The target is [ribosomal protein bS18]-alanine N-acetyltransferase from Rhodobacterales.

Target sequence, possibly a single domain: MKPEKLANIHAAAFPKGRSWSTAEFRKMQDNPYTYLTTEEHGFAIWRSIANEAELLTIAVHPSQQNRGFGNSLMQNWMAQAAETANTAFLEVATNNASACKLYEKFGFLTVSLRKNYYAIEKGFIHAKLMRARLPFTHIQRAQ

Starting nanobody, numbered sequentially: QVQLVESGGGLVQPGRSLRLSCAASGYPIEFFSMAWYRQAPGKQRELVASISFLDRTNYADSVKGRFTISRDNGKNTVYLQMNSLKPEDTAVYYCNVRNYDYWGQGTQVTVSS

Nothing here is measured; all structures and effects on binding are computed predictions.

The first design combines R56W in CDR2 with Y100W in CDR3. Binder Arg56 forms a salt bridge with target Glu24 and hydrogen-bonds to the Gly17 and Ser19 backbone, while Tyr100 rests on target Phe89. Engineered into the starting nanobody, the pair loosens predicted binding. Both tryptophans find contacts, Trp56 around target Glu24 and Trp100 around Glu54, but these apparently cannot replace the arginine's bonds.

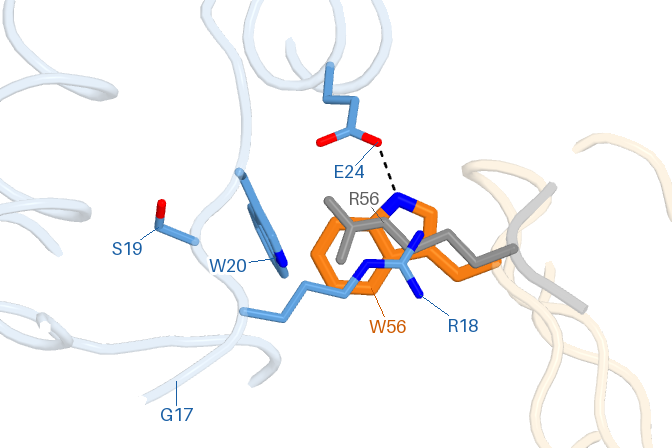
R56W near target Gly17, Ser19 and Glu24, with the old side chain gray, the new one orange and target residues blue. Each close-up shows one of several predicted models, with close polar atoms joined by dashes; the discussion ignores those that don't recur across predictions.

R56F changes the same Glu24-bound arginine alone. This variant is expected to fall short of the incumbent, still the starting sequence. It has no reliable pose, plausibly because phenylalanine offers neither charge nor side-chain hydrogen bonds.

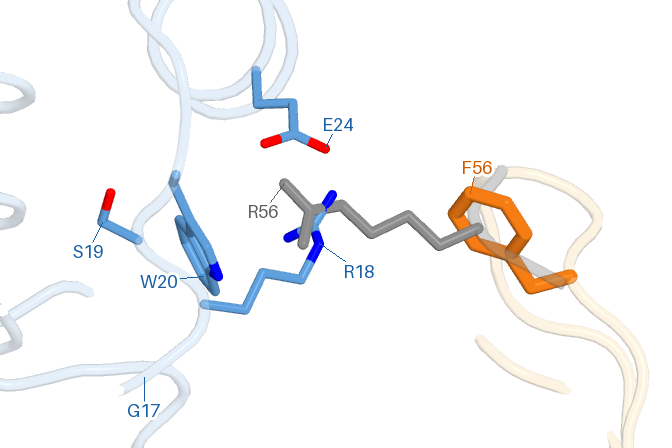
R56F with target Gly17, Ser19 and Glu24.

F53K replaces a CDR2 ring lying against target Trp20, Met28 and Leu56. If it goes ahead, the incumbent is predicted to be much the better binder. The variant cannot be placed with confidence; a charge is probably unwelcome on this hydrophobic patch.

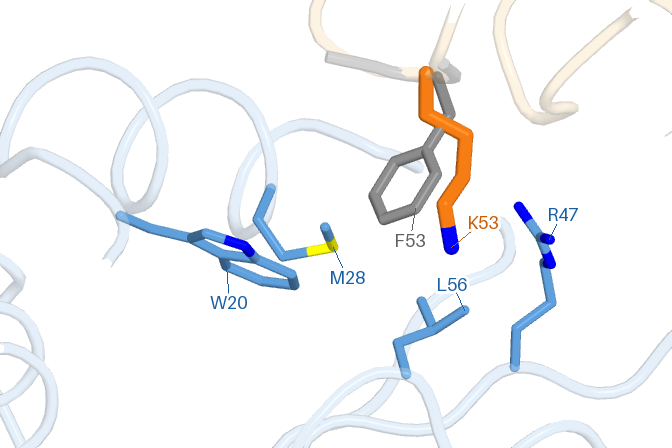
F53K, laid onto the earlier pose, with target Trp20, Met28 and Leu56.

R98V and N99T alter CDR3. Arg98 pairs with target Glu91 and touches Tyr117 but lies near the like-charged Arg114; Asn99 contacts target Phe89, Leu129 and Arg114. With both in place, predicted binding is stronger, and this design becomes the incumbent. Val98 keeps the Tyr117 contact and bonds to Arg114 through its backbone, while Thr99 hydrogen-bonds to target Glu54 and Glu91. Framework Gln44 also gains a bond to target Lys115. Relieved repulsion and the new bonds may both contribute.

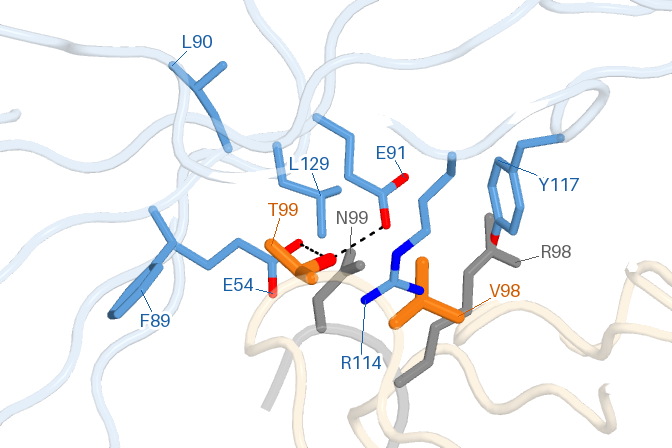
R98V and N99T with target Glu54, Glu91, Arg114 and Tyr117.

S33D changes a CDR1 serine that only grazes target Tyr117. Introduced into the incumbent, it sharply loosens modelled binding. Asp33 merely brushes target Arg47, and the binder's hydrogen bonds from Gln44 to Lys115 and Arg56 to Gly17 disappear. An unpaired charge may be disturbing the fit.

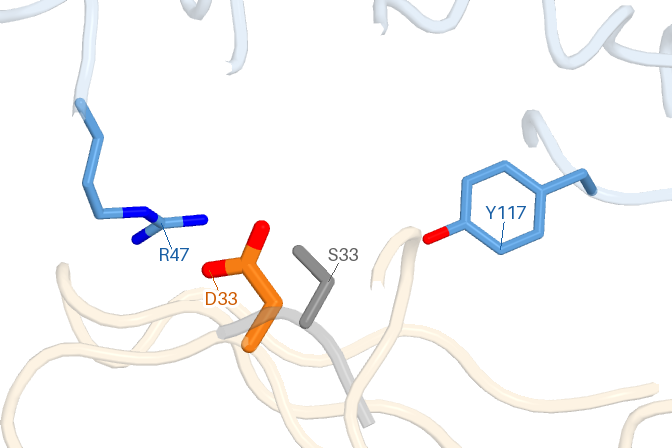
S33D with target Arg47 and Tyr117.

The next design carries S50A, L54S and Y102I. Binder Ser50 skims target Tyr117, Leu54 lies on Trp20, Glu24 and Met28, and Tyr102 hydrogen-bonds to Glu52. Given these substitutions, the variant is expected to fall far short of the incumbent. No dependable pose emerges. Loss of the leucine's hydrophobic bulk is a plausible cause, though it is not tested separately.

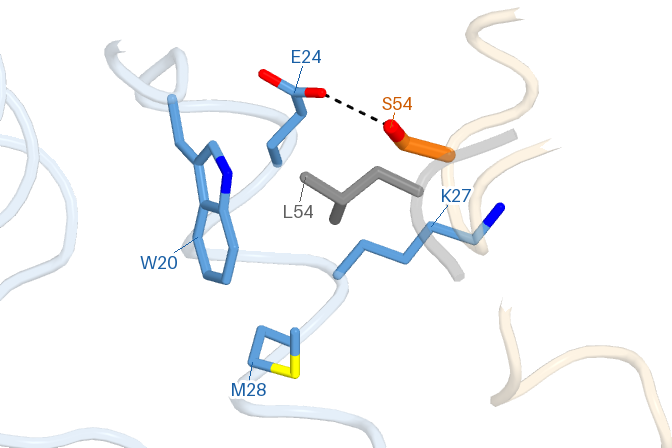
L54S with target Trp20, Glu24 and Met28.

R56Y puts a phenol in place of the arginine that holds target Gly17, Ser19 and Glu24. If it is adopted, the incumbent is predicted to remain the better binder by a wide margin. Tyr56 touches only target Arg18, and neighboring binder Asp55 loses its salt bridge to Lys27. Aromatic rings seem unable to do the arginine's polar work.

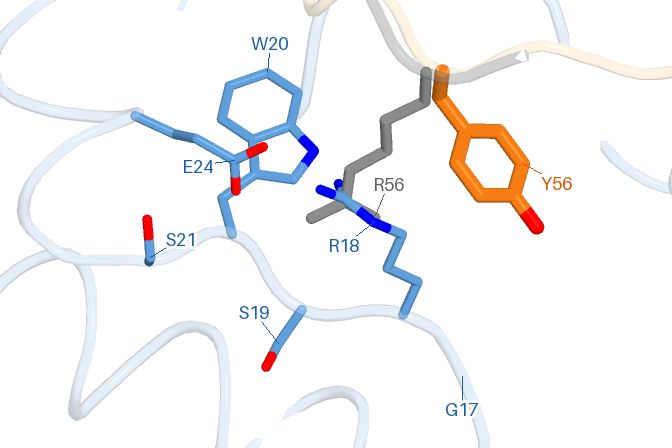
R56Y with target Gly17, Arg18, Ser19 and Glu24.

F53T and L54K replace both CDR2 residues covering target Trp20 and Met28. With them in place, computed binding is much weaker than the incumbent's. The pose is again uncertain, consistent with this patch needing large nonpolar partners.

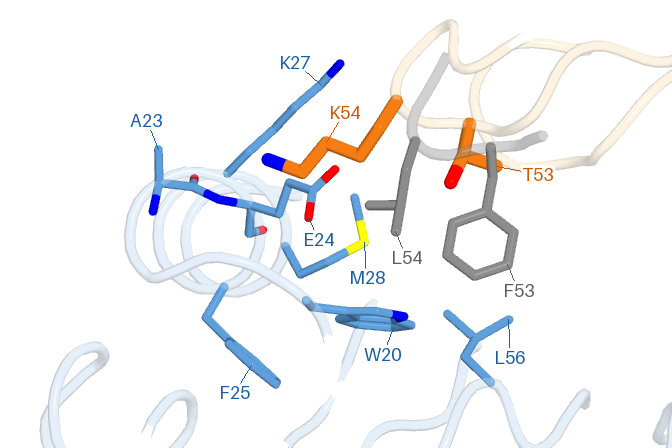
F53T and L54K, laid onto the earlier pose, with target Trp20, Met28 and Leu56.

Y27N, Y100K and D101Q span CDR1 and CDR3. Binder Tyr27 contacts target Ala50 and Glu52; Tyr100 bonds to Arg47 and lies against Glu52, Glu54 and Phe89; Asp101 pairs with Arg114. Built into the incumbent, the set loosens predicted binding. Lys100 gains a salt bridge to Glu52, but Asn27 scarcely reaches the target, Gln101 trades the Arg114 pairing for target Val111, and Thr99 loses its Glu91 bond. The losses presumably outweigh the gain.

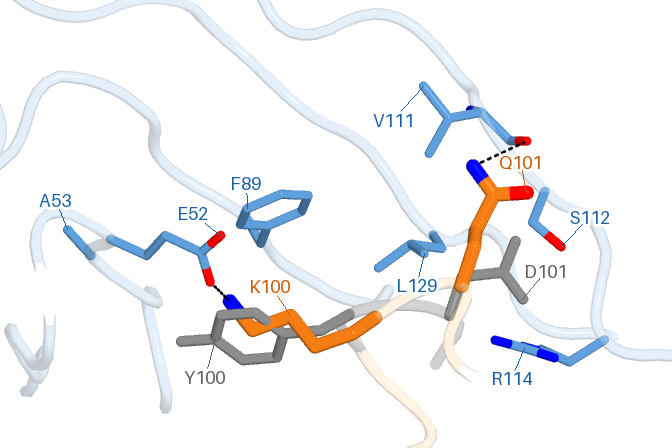
Y100K and D101Q with target Glu52, Phe89, Val111 and Arg114.

Y100R changes only the tyrosine beside target Arg47, Glu52, Glu54 and Phe89. This variant is expected to surpass the incumbent and takes its place. Arg100 forms salt bridges with both glutamates, retains Phe89 and adds a backbone bond to target Arg114. Its broad guanidinium group likely suits the acidic pair better than a neutral ring.

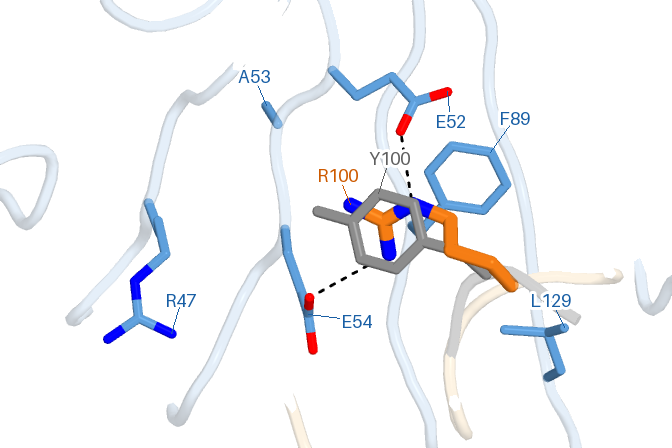
Y100R with target Arg47, Glu52, Glu54 and Phe89.

D55G, N58G and V98I follow. Binder Asp55 pairs with target Lys27, Asn58 lightly touches Tyr117 and Ala119, and Val98 rests on Tyr117. If these go ahead, the incumbent is predicted to be the better binder. Ile98 keeps Tyr117 and makes a backbone bond to Arg114, but neither glycine holds a contact. The missing salt bridge and a more flexible CDR2 are possible causes.

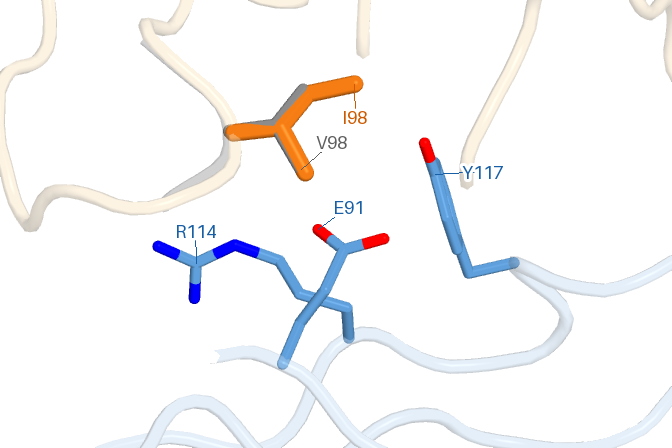
V98I with target Glu91, Arg114 and Tyr117.

N58E and R100K replace the peripheral CDR2 asparagine near target Ala119 and the arginine bridging Glu52 and Glu54. With both in place, modelled binding is far weaker than the incumbent's. Glu58 only grazes Ala119, and Lys100 again pairs with Glu52 alone. Losing the Glu54 bridge probably matters, although the added acid may share responsibility.

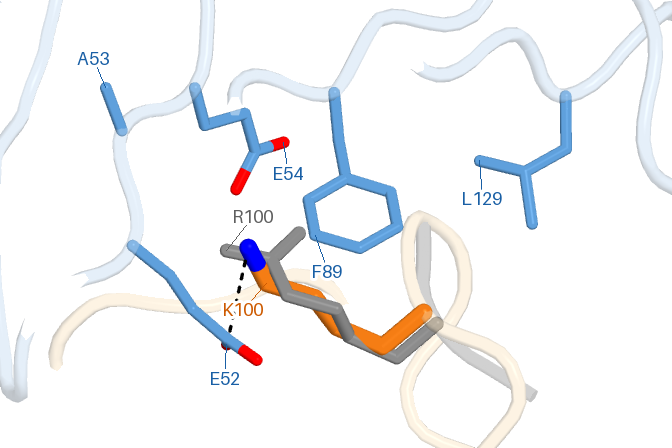
R100K with target Glu52, Glu54 and Phe89.

R56K keeps the charge of the residue bound to target Glu24 and the Gly17 and Ser19 backbone. Engineered into the incumbent, it greatly loosens predicted binding. Lys56 preserves the salt bridge but neither backbone bond. Together with the aromatic variants, this suggests that the site needs arginine's multiple hydrogen-bond donors and that charge alone is insufficient.

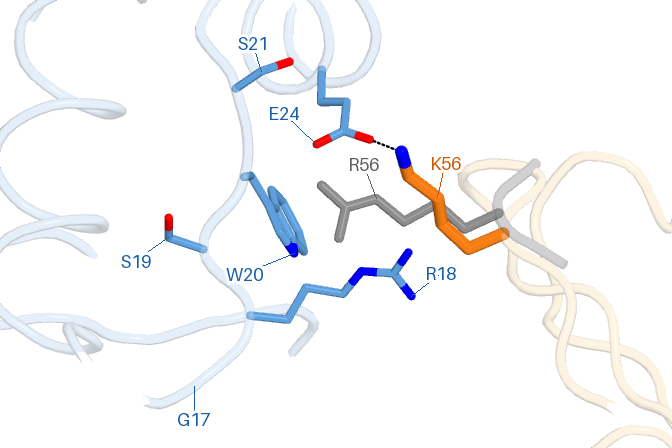
R56K with target Gly17, Ser19 and Glu24.

S33G and S50L alter two binder serines next to target Tyr117, and Y102F removes the hydroxyl from the tyrosine bonded to Glu52. Given all three, the variant is expected to trail the incumbent. Leu50 still meets Tyr117, whereas Gly33 and Phe102 make no lasting contact. These small changes do not single out a cause.

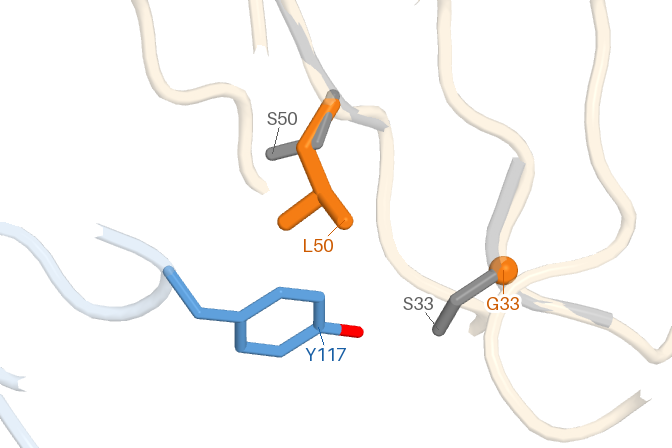
S33G and S50L with target Tyr117.

Another design combines F31Q, V98T and Y102R. Binder Phe31 lies along target Asn31, Pro32, Tyr33, Arg47 and Ile49; Val98 touches Tyr117; Tyr102 bonds to Glu52. If these are adopted, the incumbent is predicted to be outperformed, so all three are kept. Gln31 retains most of the ring's contacts and hydrogen-bonds to target Asn31. Thr98, similar in shape to valine, adds hydrogen bonds to target Glu91 and Tyr117 and a backbone bond to Arg114. Arg102 has no stable partner, so the new polar bonds are the likelier source of the gain, though no substitution is isolated.

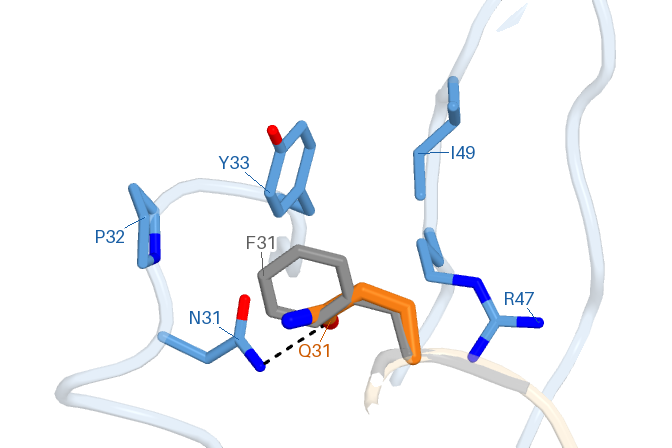
F31Q with target Asn31, Pro32, Tyr33, Arg47 and Ile49.

This design is the best overall, with a confidently modelled interface and predicted binding far stronger than at the start. It carries F31Q, R98T, N99T, Y100R and Y102R.

Final sequence: QVQLVESGGGLVQPGRSLRLSCAASGYPIEQFSMAWYRQAPGKQRELVASISFLDRTNYADSVKGRFTISRDNGKNTVYLQMNSLKPEDTAVYYCNVTTRDRWGQGTQVTVSS

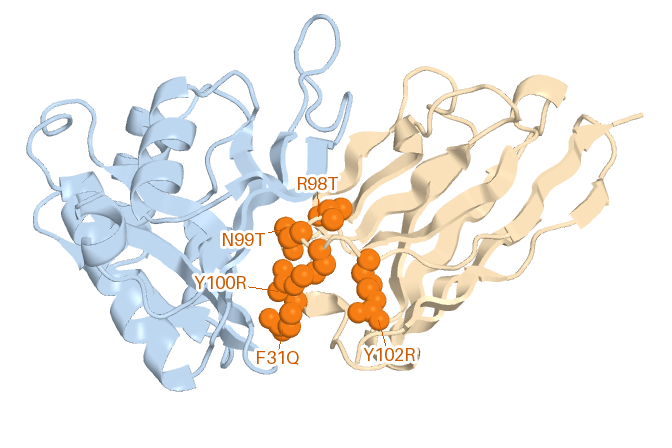
The final complex, with the target pale blue, the binder pale orange and side chains that differ from the start as orange spheres.

The predictions favor a binder anchored by CDR2 and CDR3. In CDR2, they favor large hydrophobic side chains at 53 and 54 over target Trp20 and Met28, and specifically arginine at 56, which reaches both Glu24 and the Gly17 and Ser19 backbone. Asp55, opposite target Lys27, appears worth keeping. In CDR3, they favor small, neutral hydrogen-bonding residues at 98 and 99, facing target Glu54, Glu91 and Tyr117, and arginine at 100 to span Glu52 and Glu54. Glutamine is accommodated at binder position 31, and the bond from Tyr102 appears dispensable.

The predictions argue against polar or charged residues at 53 and 54, aromatics at 56, lysine in place of either key arginine, and aspartate at 33. More tentatively, they disfavor a positive charge at 98, close to target Arg114.